Mutational analysis of a minibinder against UPF0235 protein DEO34_05110

The target was UPF0235 protein DEO34_05110 from Gammaproteobacteria.

Target sequence: MSVRNIQFSLRPRIIKEFFALHKNGDELPVWLIWKHEGWLVQLAIRSGARETRADGVLNDRLKLFVKAPPIEGRANQTIIAAIAEAVDTTRSGVQLVSGLKSKQKSVRIELPREAGMRLSQQLASIGH

Starting binder sequence: SREEERERREIREILEDHRKIAEYMLKQARYFGGERGRRYYEKAREMLRSREKHRRALRRAKSLEELRRIHEDALRELERISRSV

Structure prediction before any mutation:
Amino acid sequence: MSVRNIQFSLRPRIIKEFFALHKNGDELPVWLIWKHEGWLVQLAIRSGARETRADGVLNDRLKLFVKAPPIEGRANQTIIAAIAEAVDTTRSGVQLVSGLKSKQKSVRIELPREAGMRLSQQLASIGH
Amino acid sequence: SREEERERREIREILEDHRKIAEYMLKQARYFGGERGRRYYEKAREMLRSREKHRRALRRAKSLEELRRIHEDALRELERISRSV
């Protein structure tokens, strides 16, 4: 086999090995933490948006645009509702635990540890 | 020539691989955040720089020898950057 034929066979192996190595099956994003028998979600909030939607990571928090005026209480209620709907749980299972008046908020979700990977995907996909 | 045209096509396929892997790396960067996200972001940038470098070299190439060198270099960079994440 020529040197060139060996180089051709390298390309498919490189691609296959990359995607096998970089699957995110057992790792969670930085903004989702198992803590105190529940899930803690670290958020960076942007109020006054046309639609409530997640938009990647900002300062190691899930960036969340919120369809609500920047008025205390209204944005928080919208956040709780959107999260509860996204992860298929009740609003009572979702609590704001810090950042009442801050754009940097933390929310607790009462779901089992096994839900982590599903929760990360559902939360990252809000509004998509 | 026929050989040159085949080389150009094969190089373009490797550059498309650069683009696809960089897109995946950027998606991972947005998903993870933190140190892992930053590693993916920096590697995506490196992959796109490699793609652009070789795309420019491909446009300027005038001989089969140049094309074979570009082919070899592009494949080597694809492997190096892909394995470093």

All structures and binding outcomes were predictions from modeled complexes, not measurements.

Step 1 made Glu7Pro, Ile14Val and Tyr31Pro in binder helix 1 and Glu72Asp in helix 3. Ile14 had touched target Arg11, and Tyr31 target Pro29, Trp31 and Ser120; neither glutamate had a steady partner. The mutations were expected to weaken the complex, so the starting design remained the reference. No reliable pose emerged, plausibly because the prolines disrupted helix 1.

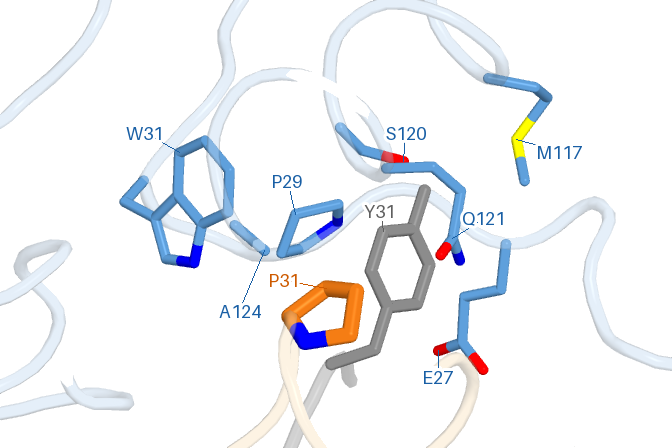
Tyr31Pro near target Pro29, Trp31 and Ser120, with the old side chain gray, the new one orange and target residues blue. Here and below, any dashes link polar atoms that lie close in one sampled model; a bond that most other predictions lack is treated as absent in the text.

Step 2 combined Ile14Leu, Asp17Asn and Arg30Gln in helix 1 with Leu78Phe in helix 3. Asp17 and Arg30 had formed salt bridges with target Arg11 and Asp55, while binder Ile14 and Leu78 lay against target Arg11 and Ile14, respectively. Computationally, this binder bound less favorably than the reference. Its placement was uncertain, but lost charge pairing or added bulk could have contributed.

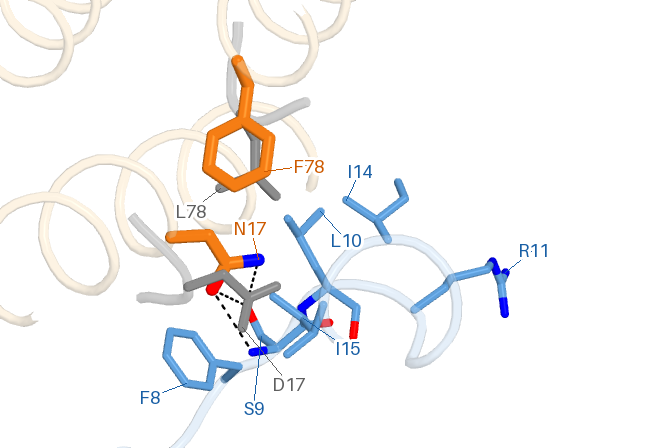
Asp17Asn and Leu78Phe near target Arg11, Ile14 and Ile15.

Step 3 introduced Lys20Arg and Tyr24Arg in helix 1. Lys20 had lacked a steady partner; Tyr24 had touched target Phe18, Phe19 and His22. The prediction classed the pair as affinity-enhancing, and the variant became the reference. Arg20 reached target Phe19, and Arg24 kept the tyrosine's contacts, including a hydrogen bond to the His22 backbone. Arginine's long chain and flat, charged tip probably suited this aromatic patch.

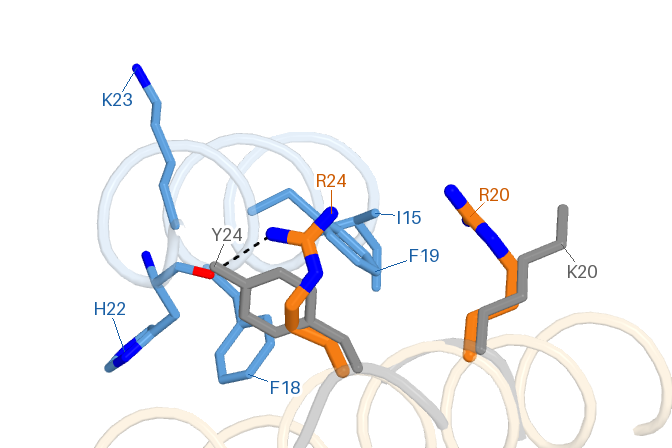
Tyr24Arg and Lys20Arg near target Phe18, Phe19 and His22.

Step 4 paired Arg30Thr with Leu75Ile in helix 3. Arg30 had engaged target Asp55 and the Val57 backbone, and Leu75 target Gln7 and Arg11. Predicted affinity fell, and the pair was dropped. The complex could not be modeled confidently; threonine's inability to form the salt bridge was one possible cause.

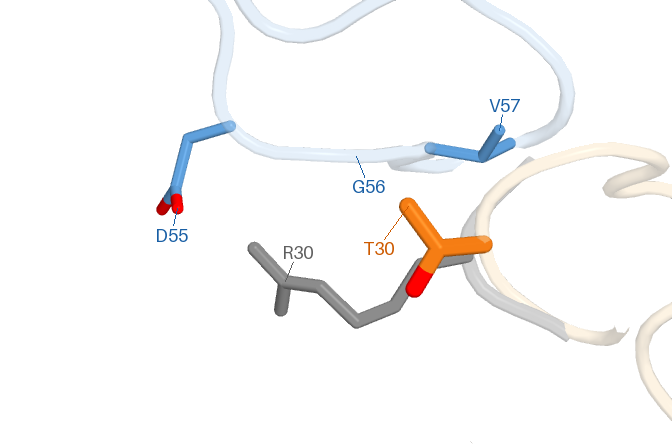
Arg30Thr, overlaid on the earlier design's pose, near target Asp55, Gly56 and Val57.

Step 5 made Glu10Asn in helix 1 and Glu79Gln in helix 3. Glu10 had paired with target Arg4, and Glu79 had rested on target Ile14. Predicted binding was about tied with the reference, which was kept. Asn10 lost the salt bridge, while Gln79 and Leu75 gained contact with target Leu10, perhaps in compensation.

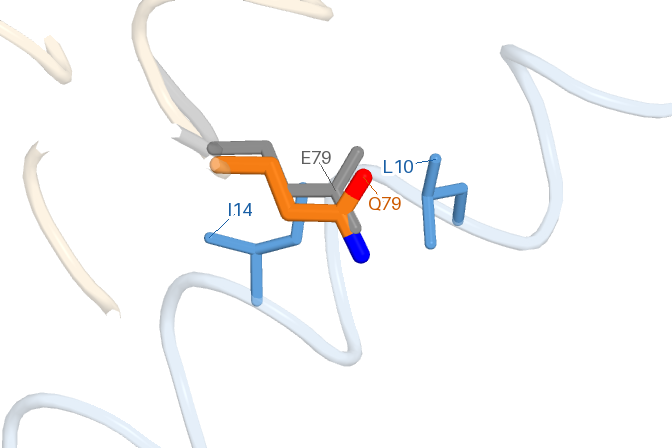
Glu79Gln near target Leu10 and Ile14.

Step 6 introduced Glu13Asp, Arg24Gly and Tyr31Leu in helix 1. Glu13 had paired with target Arg11, Arg24 had covered the aromatic patch, and Tyr31 had packed among target Pro29, Ser120 and Ala124. The set was expected to weaken the complex greatly and was discarded. No dependable pose was found. Glycine probably cost both packing and helix stability, and leucine may have replaced the ring poorly.

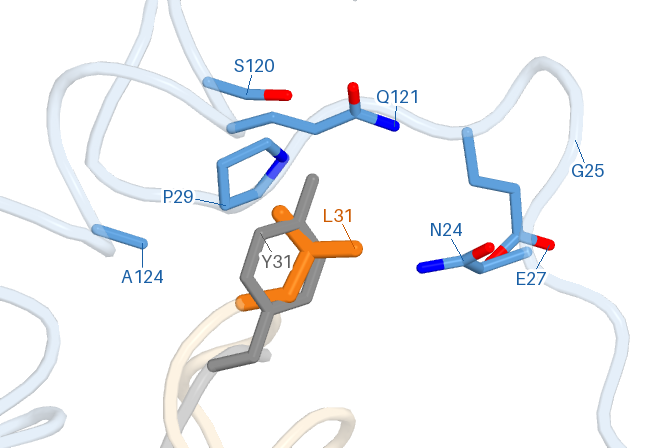
Tyr31Leu near target Pro29, Ser120 and Ala124.

Step 7 combined Ile14Thr, Gln28Asn and Phe32Tyr in helix 1 with Arg83His in helix 3. Binder Ile14 had grazed target Arg11, Gln28 had hydrogen-bonded to the target Lys23 backbone, and Phe32 had met target Glu27 and Val30. Arg83 had paired with target Glu17 close to target Arg13. Computationally, the variant bound more favorably than the reference and replaced it.

Tyr32 added hydrogen bonds to target Lys23, Gly25 and Asp26, largely through their backbone, and Asn28 bonded to target His22 and Asn24. Thr14 packed against target Arg11, while His83 shed both the salt bridge and the like-charge encounter. Better hydrogen bonding to the target loop was a likely explanation, although no mutation was isolated.

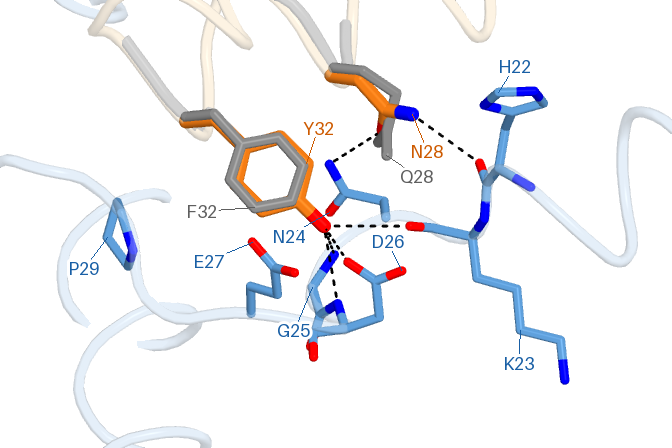
Phe32Tyr and Gln28Asn beside the target loop from His22 to Glu27.

Step 8 made Ile21Trp in helix 1 and Ser82Leu in helix 3. Ile21 had nestled among target Ile15, Phe18 and Phe19, and Ser82 had brushed target Ile14, Phe18 and His22. The pair was predicted to be strongly affinity-reducing and was not kept. The binder found no clear placement, possibly because the larger side chains crowded the target helix.

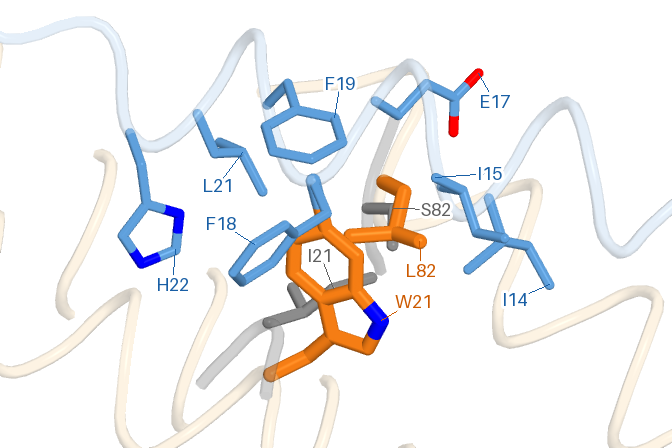
Ile21Trp and Ser82Leu near target Ile14, Ile15, Phe18 and Phe19.

Step 9 introduced His18Tyr and Tyr31Phe in helix 1. His18 had made no steady target contact; Tyr31 had lain against the target loop and hydrogen-bonded to target Ser120. Predicted affinity dropped sharply, and the reference stood. Without a trustworthy pose, contacts could not show which mutation was responsible.

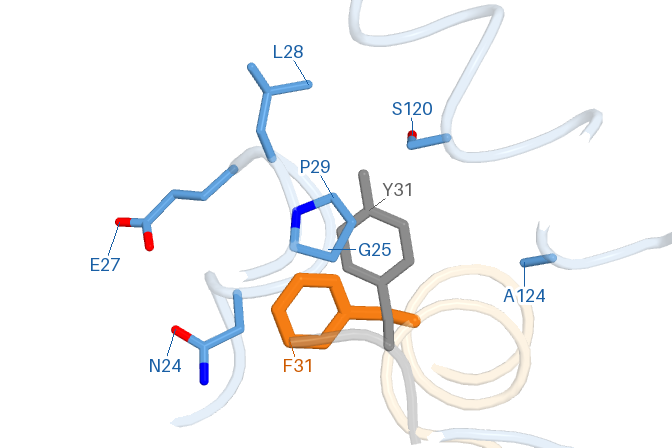
Tyr31Phe near target Asn24, Pro29 and Ser120.

Step 10 combined Glu7Tyr, the loop mutation Ser63Thr, and Leu78Phe. In this reference, Glu7 had paired with target Arg4, Ser63 had no steady partner, and Leu78 had touched target Ile14. Predicted binding gave a large advantage to the reference. The pose was unresolved, leaving the lost charge and the added rings as candidate causes.

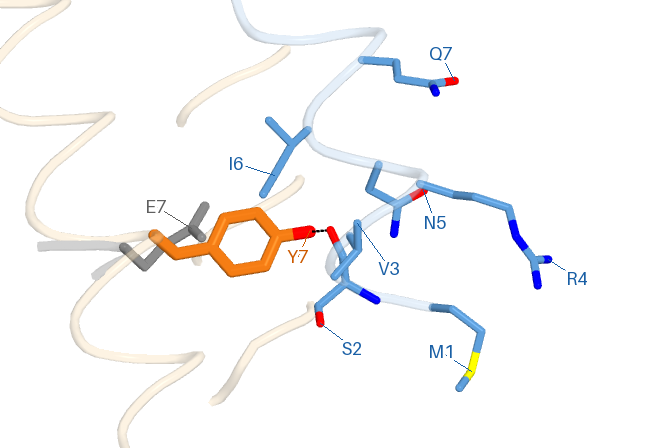
Glu7Tyr near target Arg4 and its neighbors.

Step 11 made Asp17Met, Lys27Ile, Gly33Phe and Leu75Met. Asp17 had contacted target Arg11 and Ile15, Lys27 in helix 1 target Asn24, and Leu75 target Gln7 and Arg11. Loop residue Gly33 had skimmed target Val30, Val57 and Asp60. The set was expected to weaken the complex severely and was dropped. No reliable model resulted; removing a salt bridge or replacing a flexible loop glycine might have explained the loss.

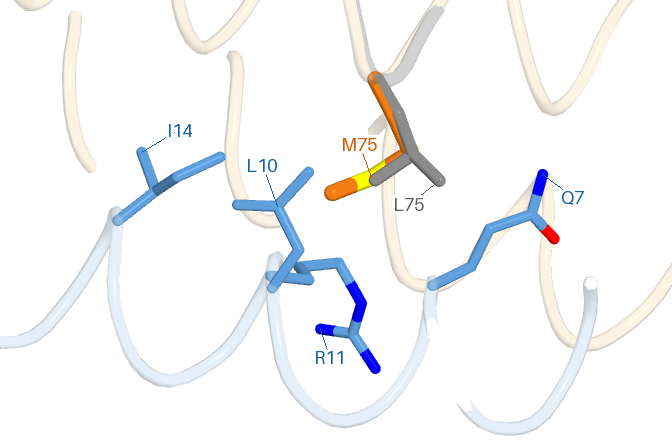
Leu75Met, overlaid on the earlier design's pose, near target Gln7 and Arg11.

Step 12 paired Asp17Gly with Glu72Asp. Asp17 had held its salt bridge to target Arg11, whereas Glu72 had only grazed target Gln7. Computationally, this binder bound far less favorably than the reference. Its pose was uncertain, but losing Asp17 seemed a likelier cause than shortening a peripheral acid.

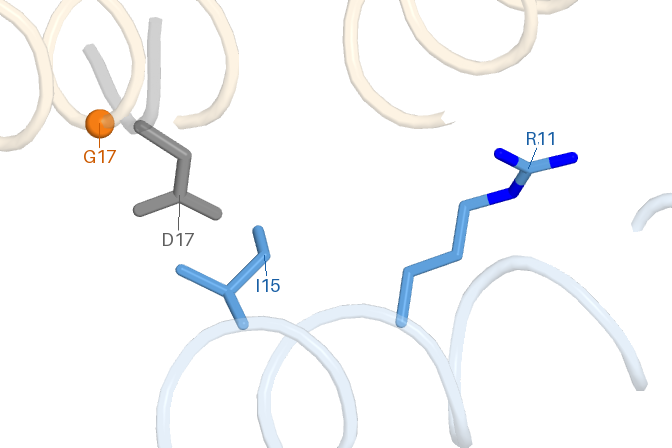
Asp17Gly near target Arg11 and Ile15.

Step 13 combined Glu13Gln, Tyr31Phe and Ser82Ala. Glu13 had formed a salt bridge with target Arg11, Tyr31 a hydrogen bond with target Ser120, and Ser82 light contacts around target Phe18. The prediction classed the set as strongly affinity-enhancing, and the variant became the reference.

Gln13 packed against target Arg11, and Ala82 kept its light contacts. Phe31 lost the Ser120 hydrogen bond but retained the tyrosine's packing and added target Gln121. These modest changes did not readily explain so large a gain, though burying fewer polar groups may have helped. Since phenylalanine was accommodated here, His18Tyr became the likelier liability in step 9.

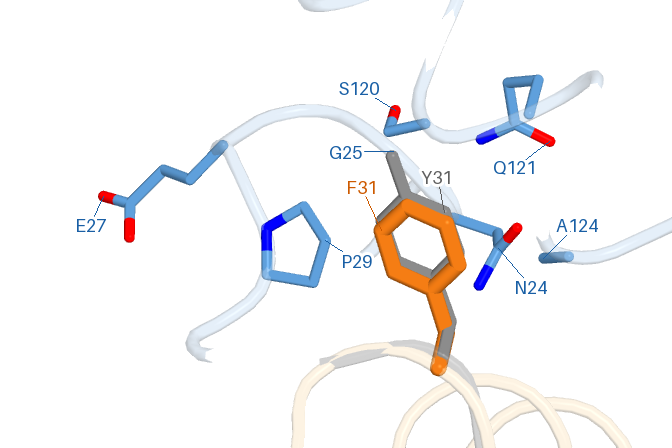
Tyr31Phe near target Pro29, Ser120, Gln121 and Ala124.

Step 14 introduced Asp17Ser, Ile21Leu, Arg30Glu and Leu75Ile. Asp17 and Arg30 had paired with target Arg11 and Asp55, while Ile21 and Leu75 had packed along the target helix. Predicted affinity fell steeply, and the set was discarded. No confident arrangement emerged, plausibly because these salt bridges were removed and Glu30 would have faced a like charge.

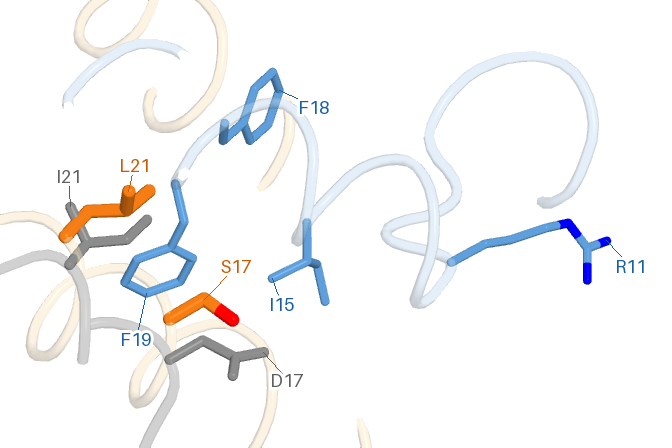
Ile21Leu and Asp17Ser near target Arg11, Ile15, Phe18 and Phe19.

Step 15 made Glu7Tyr and Leu78Phe. Glu7 now had no steady partner, and Leu78 still lay against target Ile14. The reference held a wide advantage in predicted binding. The variant could not be placed reliably; with no Glu7 salt bridge to lose, added bulk looked the more probable cause.

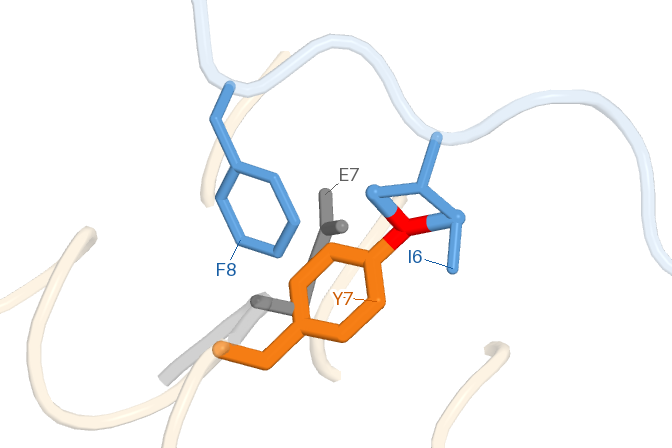
Glu7Tyr near target Ile6 and Phe8.

Step 16 paired Met47Ala in helix 2 with Ser63Thr. Neither original residue had steadily contacted the target. The mutations were expected to leave the strength of the complex about unchanged and were not retained. The new residues also stayed off the interface, which probably explained their tolerance.

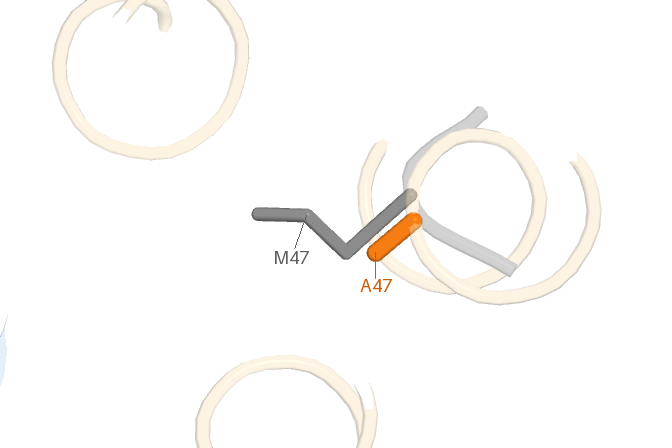
Met47Ala, with no target residue close enough to be drawn.

Step 17 combined Lys43Ala in helix 2 with Leu78Phe. Lys43 had lacked a steady partner, while Leu78 had touched target Ile14. Computationally, the variant bound much less favorably than the reference. Phe78 still met target Ile14, but Arg24 lost its hydrogen bond to target His22, and Lys27 and Asn28 lost interactions with target Asn24. The larger ring may have shifted the binder, although an effect of Lys43Ala could not be excluded.

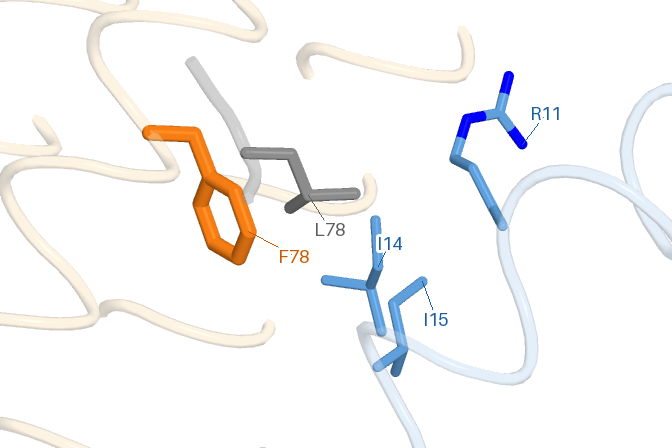
Leu78Phe near target Arg11, Ile14 and Ile15.

Step 18 made Arg24Val, Phe31Arg, Leu75Gln and, at the binder's C-terminus, Val85Ala. Arg24 and Val85 had contacted the target's aromatic patch, Phe31 the site around target Pro29, and Leu75 target Gln7 and Arg11. The set was predicted to be strongly affinity-reducing and was dropped. It gave no dependable pose, perhaps because packing was disturbed at several sites together.

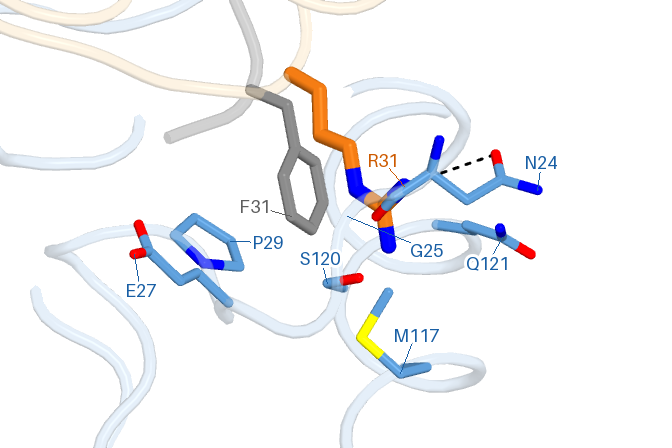
Phe31Arg near target Pro29, Ser120 and Gln121.

Step 19 combined Arg45Lys in helix 2 with Glu72Ser and Leu78Phe. Arg45 had made no steady target contact, Glu72 had brushed target Gln7, and Leu78 had rested on target Ile14. Predicted affinity went far down, and the reference stood. The pose was unresolved. Leu78Phe was never tested alone, but every variant containing it fared worse, making it the likeliest cause.

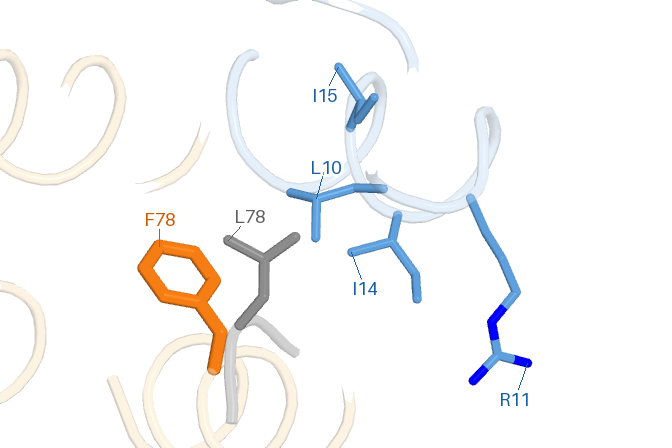
Leu78Phe near target Leu10, Arg11, Ile14 and Ile15.

The best design came from step 13 and was predicted to bind far better than the start. It carried Glu13Gln, Ile14Thr, Lys20Arg, Tyr24Arg, Gln28Asn, Tyr31Phe, Phe32Tyr, Ser82Ala and Arg83His.

Final binder sequence: SREEERERREIRQTLEDHRRIAERMLKNARFYGGERGRRYYEKAREMLRSREKHRRALRRAKSLEELRRIHEDALRELERIAHSV

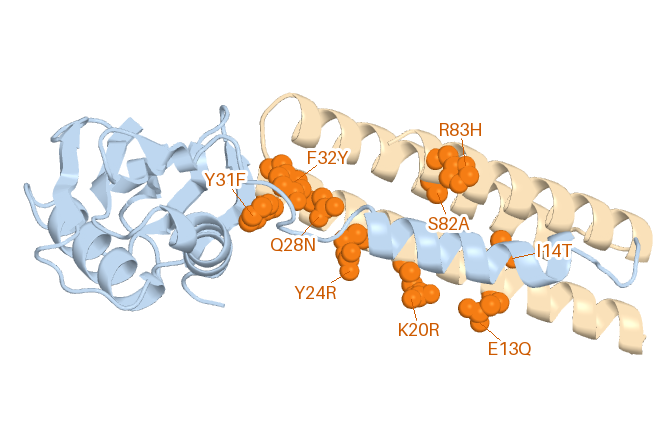
The final complex, with the target pale blue, the binder pale orange and side chains that differ from the start as orange spheres.

Although mutations were only assessed in groups, the predictions favored an interface carried mainly by binder helix 1. Along the target helix, they favored an acid at binder position 17 opposite target Arg11, neutral polar residues at 13 and 14, and isoleucine at 21 with arginines at 20 and 24 over target Phe18 and Phe19. At the target loop, they favored hydrogen-bonding asparagine and tyrosine at binder positions 28 and 32, with an aromatic ring at 31. Binder arginines at 30, 36 and 38 complemented target Asp55, Asp26/Glu27 and Asp60, respectively, and helix 3 gave support through leucines at 75 and 78 and a small residue at 82. The predictions disfavored variants that put proline or glycine into helix 1, removed the charge at 17 or 30, lost the ring at 31, or added bulk at 18, 21, 78 or 82.